Client: Which surface does this nanobody cover on its target, a bacterial DUF4440 domain-containing protein?

Target: MTKMPWRHSIPNTRRRSKTTISPSWIVSWPILADDFALVTGLGKTYTKTDLLNEARSKRTVYEHQEDSAQKVRVWGDTAVVTALLWAKGTEEGKPFDYKLWFSDTYVRTPAGWRYVFGQASTRLPKAP

Starting nanobody: QVQLQESGGGLVQAGGSLRLTCALSERPTSRYVLGWFRQPPGKEREFVASLNLALDYPHYTDSVKGRFTISRDNAENTLYLQMNSLKTEDTAVYYCAARLVLVGDNPRIYVYWGQGTQVTVSS

Co-folded model of the target and the binder:
């Protein structure tokens, strides 16, 4: 019947991943590049492994999470998506409310487009 | 926070077709990747198909290529999985999912799941 040798118990929750441990199958789709990097506005680099660990370690509840002013530019096998993020909510009981610009870079391979790099700005100043 | 609800599962003969539907509670931004997973009896949940919203680009696991098609209706906040030429090994609970890689000072991955819909393919 099945060819998979591995058995899984039911995940410990009905997939409430925003506040729980990220199971291994979460990263199988769509595949981040093995050398993926995301650089924050403060210059910290997050790898694929770092993103998985951060999903396990923090509780975040979003009130708003919206992208605006999105643009997609394509040059051959390279695509860049830019947008303005507004994120508002609470992380481990501490409120946040900020906007920042980000860019995401994709590279087309024979297997399809892969997310290879992200860069975020610092948080924008609040309006006067 | 996006909520997901699947429908369209059921019992079908091998060689038949089904279309699964996933209703989203709000319009996702292009930072989301939408997708379908399945959990066959006694096996681990496995990837089936995904749709990158920013690039409008699909990806499929090899065993379903040419038989399954992922698509969406942006006006109705709906994701579809058209399943043709079904085989008994396609029997599983199918889950709709949405993945978000947050940017910001503390980037992270979120995945949101539906409750699942049973697909049973009989010989």
């Amino acid at each position: 019947m099945t060819k998979m040798p591995w058995r899984h118990s039911i995940p410990n929750t009905r997939r409430r991943s925003k506040t729980t441990i990220s199971p291994s199958w979460i990263v199988s789709w769509p595949i981040l590049a093995d050398d993926f990097a995301l650089v924050t506005g403060l210059g910290k680099t997050y790898t694929k492994t770092d993103l998985l660990n951060e999903a396990r370690s923090k509780r975040t509840v979003y009130e708003h999470q919206e992208d605006s002013a999105q643009k997609v530019r394509v040059w051959g096998d390279t695509a860049v998506v830019t947008a303005l993020l507004w994120a508002k909510g609470t992380e481990e009981g501490k409120p946040f409310d900020y906007k920042l610009w980000f860019s995401d870079t994709y590279v087309r391979t024979p297997a399809g487009w892969r997310y290879v790099f992200g860069q975020a700005s610092t948080r924008l100043p609040k309006a006067p | 926070q996006v909520q997901l609800q699947e429908s369209g599962g059921g019992l079908v003969q091998a060689g038949g077709s089904l279309r699964l539907t996933c209703a989203l509670s709000e319009r996702p931004t292009s930072r989301y990747v939408l997708g379908w997973f399945r959990q066959p009896p006694g096996k681990e949940r496995e990837f089936v198909a995904s749709l990158n919203l920013a690039l409008d680009y699909p990806h499929y696991t090899d065993s379903v290529k040419g038989r399954f098609t992922i698509s969406r209706d942006n006006a109705e906040n709906t994701l579809y999985l058209q399943m043709n030429s079904l085989k008994t090994e396609d029997t599983a609970v199918y889950y709709c999912a949405a993945r978000l890689v947050l940017v910001g000072d503390n980037p992270r991955i979120y995945v949101y799941w539906g409750q699942g819909t049973q697909v049973t393919v009989s010989s």

Consultant: It covers a largely hydrophobic stretch around target Trp25 and Trp29, plus strands carrying Tyr62, Gln65 and Tyr106. The structures and binding changes here all come from computation, not experiment. Numbering runs sequentially along each chain, without an antibody scheme. Edited residues are the nanobody's, and the partners they touch are the target's.

Client: The first round is V33F+N106L. Val33 in CDR1 rests on Trp29 and Pro30, while Asn106 in CDR3 grazes Tyr46 and Glu91. What happens?

Consultant: Predicted affinity falls, so the start remains the baseline. Phe33 meets Trp29 and Ile31, and Leu106 lies against Tyr46. These contacts don't explain the loss.

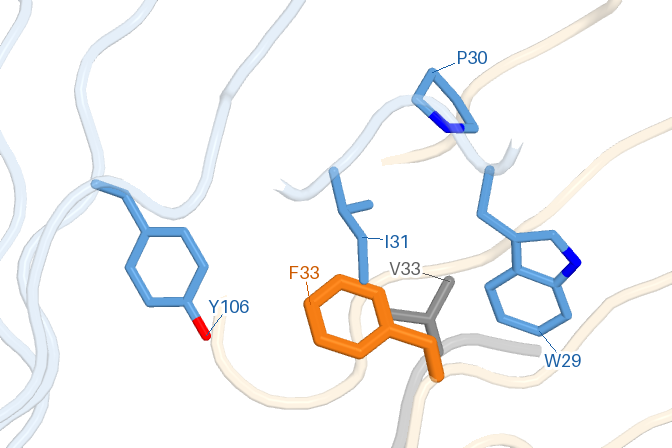
V33F near target Trp29, Pro30 and Ile31, with the old side chain gray, the new orange and target residues blue. Dashes in these pictures mark polar contacts in a single prediction; the description keeps to bonds found in a majority of the models.

Client: And R108K? Arg108 in CDR3 touches Glu54 and the like-charged Lys58, and forms a salt bridge with Glu91.

Consultant: Predicted binding is far weaker, and the edit is dropped. The model cannot place this variant reliably, so the cause is unclear.

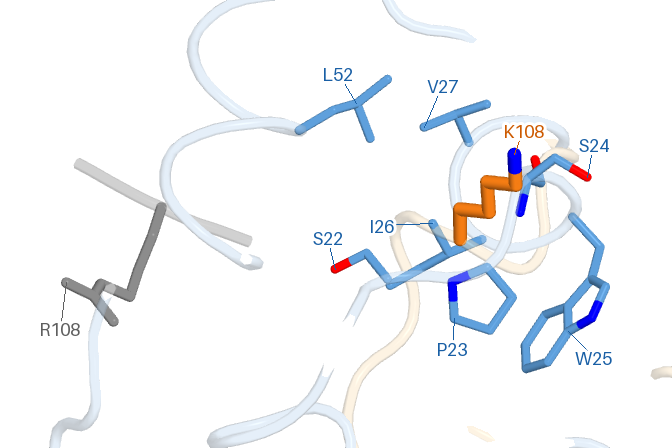
R108K, overlaid on the earlier pose, with target Trp25, Ile26 and Leu52.

Client: What about A97S+G104S in CDR3? Ala97 sits against Trp29; Gly104 skims Thr40, Tyr98 and Leu100.

Consultant: The pair is predicted to be tolerated, leaving the baseline unchanged. Ser97 keeps Trp29, and Ser104 stays marginal. The pose shifts, and nanobody Arg31 switches its salt bridge from Asp104 to Asp67.

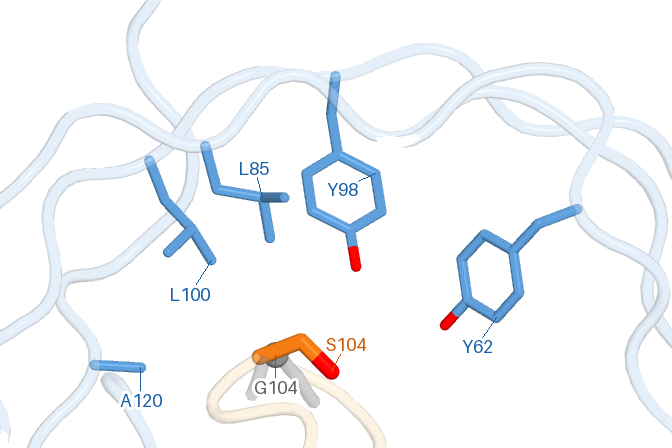
G104S near target Tyr98, Leu100 and Ala120.

Client: Next is R31Y+N106R. Arg31 in CDR1 lies on Phe102 and pairs with Asp104; Asn106 brushes Tyr46 and Glu91.

Consultant: Predicted affinity falls sharply, and neither edit stays. Tyr31 touches Leu85 and Phe102, while Arg106 remains peripheral. Losing the salt bridge may hurt, though position 106 could share the blame.

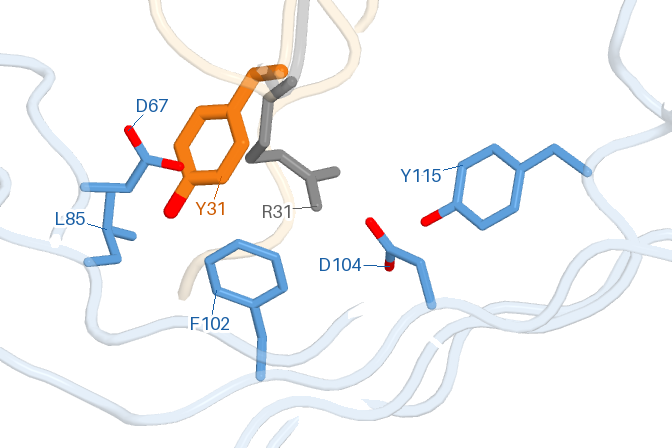
R31Y with target Leu85, Phe102 and Asp104.

Client: How does N52L+L100F fare? Asn52 in CDR2 hardly reaches Tyr106, and Leu100 in CDR3 leans on Gln65.

Consultant: It is predicted to strengthen binding and becomes the baseline. Leu52 nestles against Ile31 and Tyr106, and Phe100 adds Tyr62. Better hydrophobic coverage probably helps, though neither edit can be credited alone.

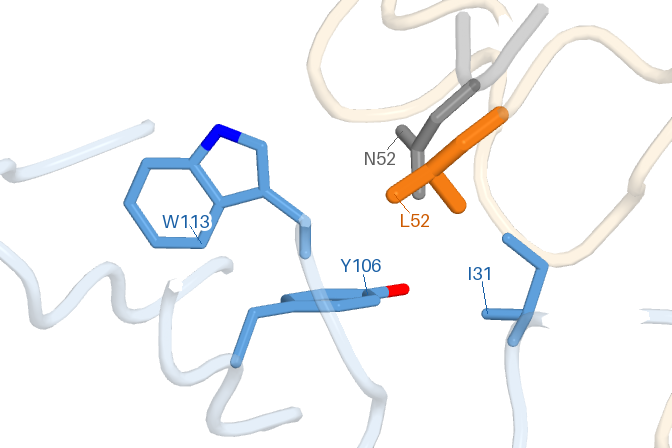
N52L beside target Ile31 and Tyr106.

Client: And T29Y+R108S? Thr29 in CDR1 spans Gln65, Glu66 and Asp67; Arg108 now touches Arg56 and Lys58, still pairing with Glu91.

Consultant: Predicted affinity holds steady, as does the baseline. Tyr29 loses Gln65, and Ser108 hydrogen-bonds to the Ala55 backbone. Arginine appears dispensable here, perhaps because nearby positive charge offsets its salt bridge.

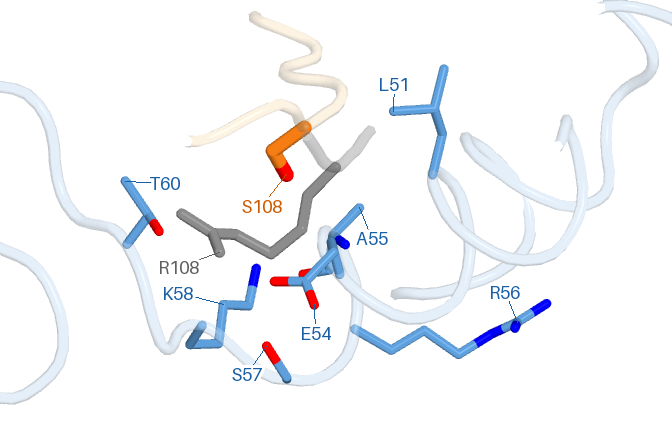
R108S near target Ala55, Arg56 and Lys58.

Client: What of F100Y+L102S? Phe100 covers Tyr62 and Gln65, and Leu102 in CDR3 also contacts Tyr62.

Consultant: Predicted binding is stronger, and both edits join the baseline. Tyr100 keeps its packing and hydrogen-bonds to Gln65, while Ser102 only grazes Leu38 and Tyr62. The new bond or reduced bulk could be responsible.

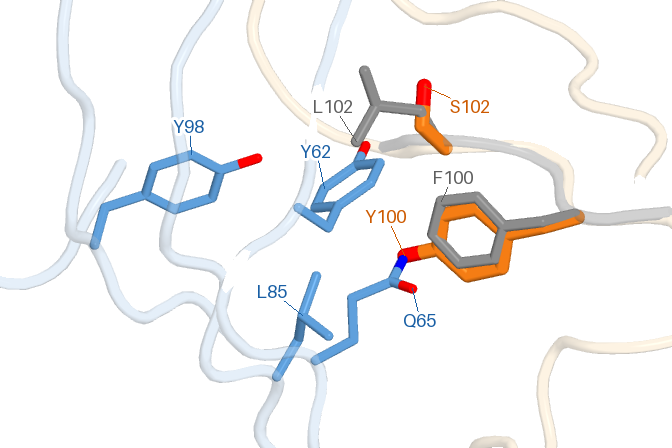
F100Y+L102S around target Tyr62 and Gln65.

Client: Now S50I+V111Q. Ser50 in CDR2 touches Trp29, and Val111 in CDR3 touches Trp25.

Consultant: Predicted binding is about the same, so neither is kept. Ile50 adds Pro30 and Ile31; Gln111 hydrogen-bonds to Trp29 and the Trp25 backbone. Contacts lost elsewhere may cancel these gains.

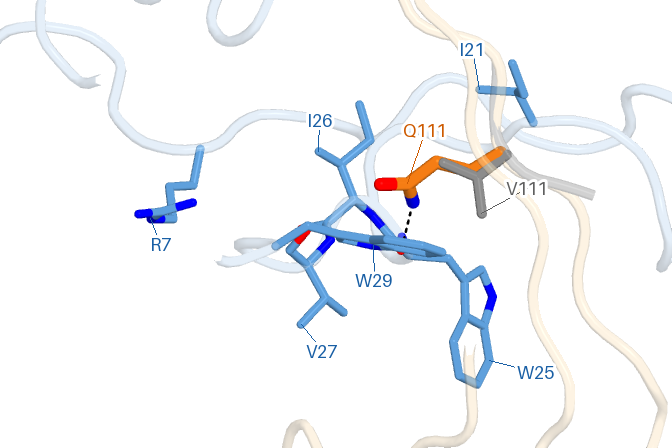
V111Q with target Trp25, Ile26 and Trp29.

Client: What does Y100F do, given that Tyr100 rests on Tyr62 and hydrogen-bonds to Gln65?

Consultant: It is predicted to be tolerated, and the baseline retains tyrosine. Phe100 touches both residues without the bond. The hydroxyl therefore seems to matter little, which points toward L102S for the previous gain.

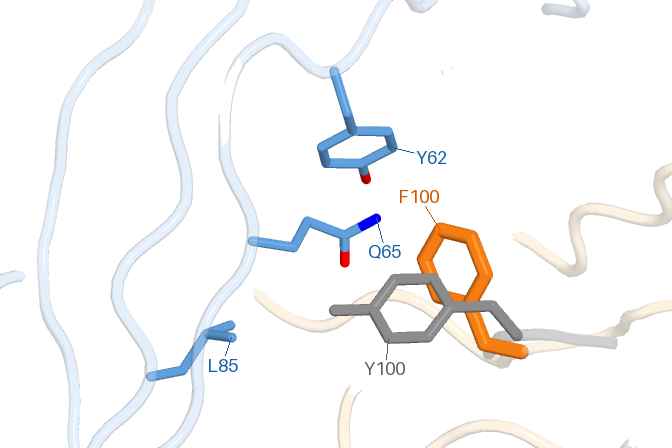
Y100F beside target Tyr62 and Gln65.

Client: And S102K+Y112E in CDR3? Ser102 skims Leu38 and Tyr62, and Tyr112 just reaches Tyr62.

Consultant: Predicted affinity is essentially unchanged; the baseline stands. Lys102 pairs with Glu91 and Glu112 with Arg59. Such salt bridges may only repay the cost of displacing water.

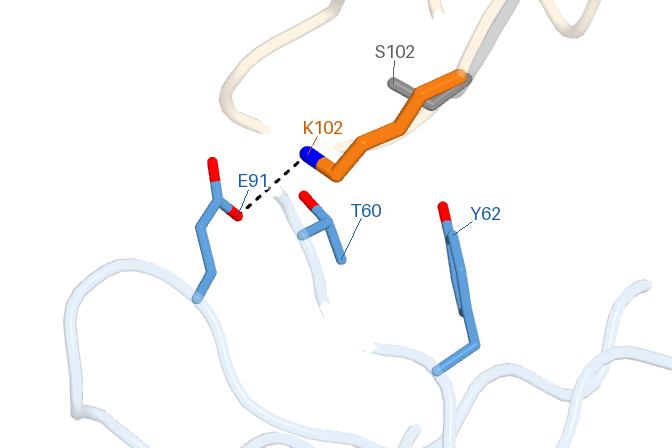
S102K near target Tyr62 and Glu91.

Client: How about T29I+Y32Q in CDR1? Thr29 lies along Gln65 to Asp67, and Tyr32 packs against and hydrogen-bonds to Gln65.

Consultant: This is predicted to be neutral and isn't carried forward. Ile29 loses Asp67, and Gln32 finds no lasting partner, suggesting those contacts contribute little.

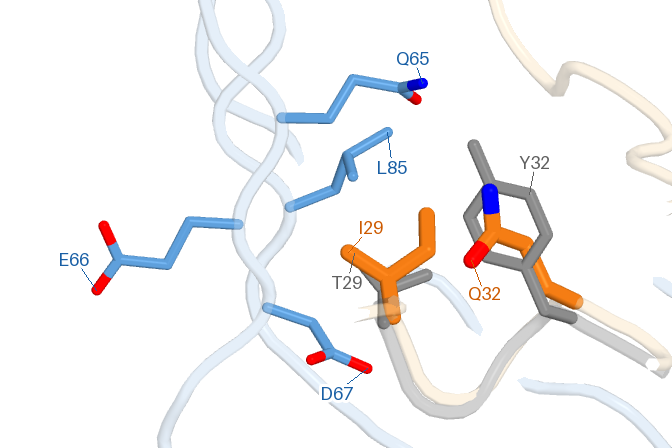
T29I+Y32Q with target Gln65, Glu66 and Asp67.

Client: Then L34V+Y100E? Leu34 in CDR1 brushes Trp29, while Tyr100 engages Tyr62 and Gln65.

Consultant: Predicted binding stays level, with no new baseline. Val34 makes no stable contact, and Glu100 touches and hydrogen-bonds to Tyr62. Reaching Tyr62 may matter more than having a ring.

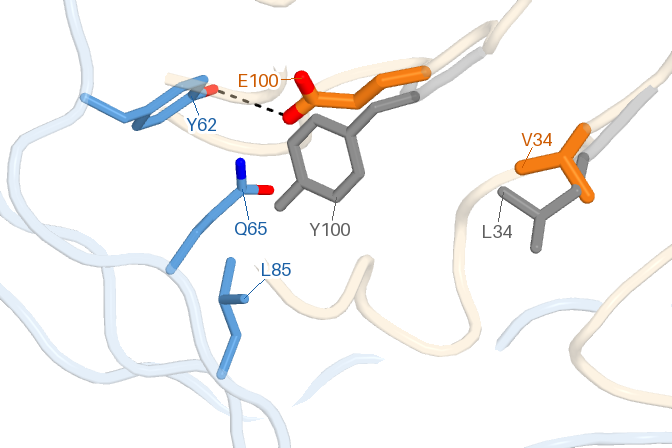
Y100E+L34V near target Tyr62 and Gln65.

Client: What follows from G104D+R108K? Gly104 grazes Thr40 and Tyr98; Arg108 here touches Glu54 and Lys58.

Consultant: The pair is predicted to be tolerated but isn't adopted. Nanobody Asp104 meets Tyr98, close to the like-charged Glu91, which pairs with Lys108. The earlier setback with R108K thus seems to depend on context.

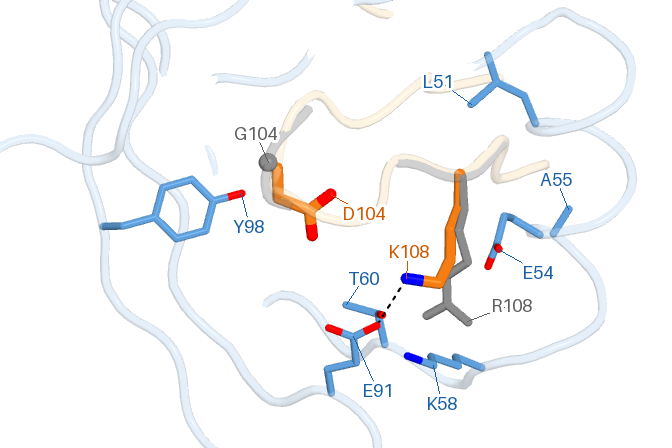
R108K+G104D with target Lys58, Glu91 and Tyr98.

Client: And G35T+Y57I? Gly35, ending CDR1, scarcely meets Trp29; Tyr57 in CDR2 covers Gly112 and Trp113.

Consultant: Predicted affinity neither rises nor falls, so the baseline holds. Thr35 hydrogen-bonds to Trp29, and Ile57 keeps only Trp113. The pose shifts, and nanobody Ser50 and Ala97 leave Trp29, possibly offsetting the new bond.

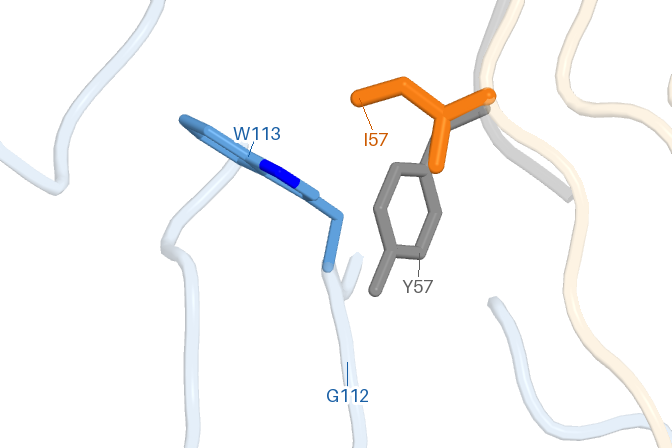
Y57I beside target Gly112 and Trp113.

Client: What about R99L? Arg99 in CDR3 lies against Trp29.

Consultant: It is predicted to be advantageous and enters the baseline. Leu99 keeps Trp29, nanobody Val101 gains Leu32, and nanobody His59 hydrogen-bonds to Arg114 and the Trp113 backbone. Leucine probably suits this greasy patch by packing without burying a charge.

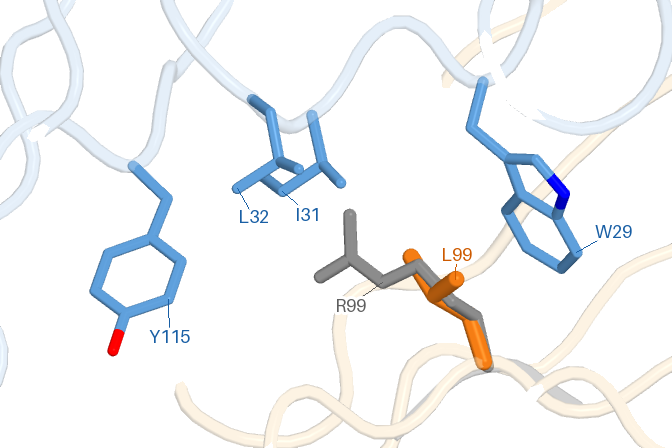
R99L among target Trp29, Ile31 and Leu32.

Client: And S102T+D105K? Ser102 brushes Leu38 and Tyr62; Asp105 in CDR3 touches Leu42 and forms a salt bridge with Arg123.

Consultant: This is predicted to weaken binding and is discarded. Thr102 stays marginal, while Lys105 loses Leu42 and the salt bridge. Charge reversal beside Arg123 is the likelier cause, though it isn't isolated.

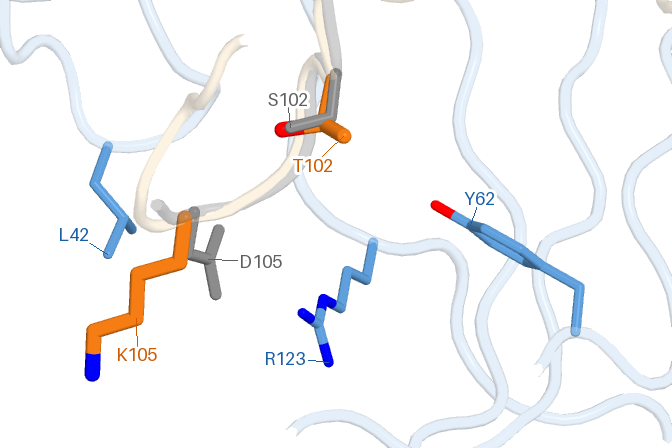
D105K+S102T with target Leu42, Tyr62 and Arg123.

Client: Which design is best overall?

Consultant: The one carrying N52L+R99L+L100Y+L102S. Its predicted binding is far stronger than the start's, with a confidently modelled interface.

Final nanobody: QVQLQESGGGLVQAGGSLRLTCALSERPTSRYVLGWFRQPPGKEREFVASLLLALDYPHYTDSVKGRFTISRDNAENTLYLQMNSLKTEDTAVYYCAALYVSVGDNPRIYVYWGQGTQVTVSS

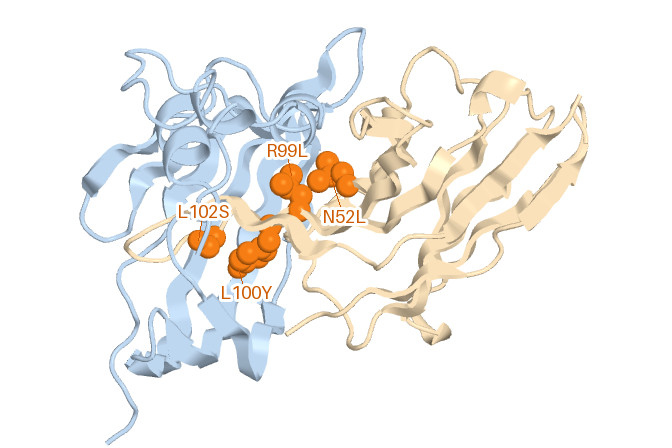
The final complex, target pale blue and nanobody pale orange, with changed side chains as orange spheres.

Client: So what does this target want from a binder?

Consultant: The predictions favor hydrophobic cover for target Trp29, Ile31 and Tyr106, supplied by nanobody Val33, Leu52 and Leu99. Nanobody Pro107 and Ile109 cover another patch around target Leu38, Tyr46 and Leu51, though neither is varied here.

At nanobody position 100 they favor reaching target Tyr62, which tyrosine, phenylalanine and glutamate all do. At 102, polar serine appears preferable to leucine. They also favor keeping nanobody Arg31 opposite target Asp104, and nanobody Asp105 opposite target Arg123, although that evidence comes from paired edits.

They argue against arginine at 99 and a positive charge at 105, and suggest caution with added bulk at 33 or 106. Extra hydrogen bonds and salt bridges often bring no predicted gain.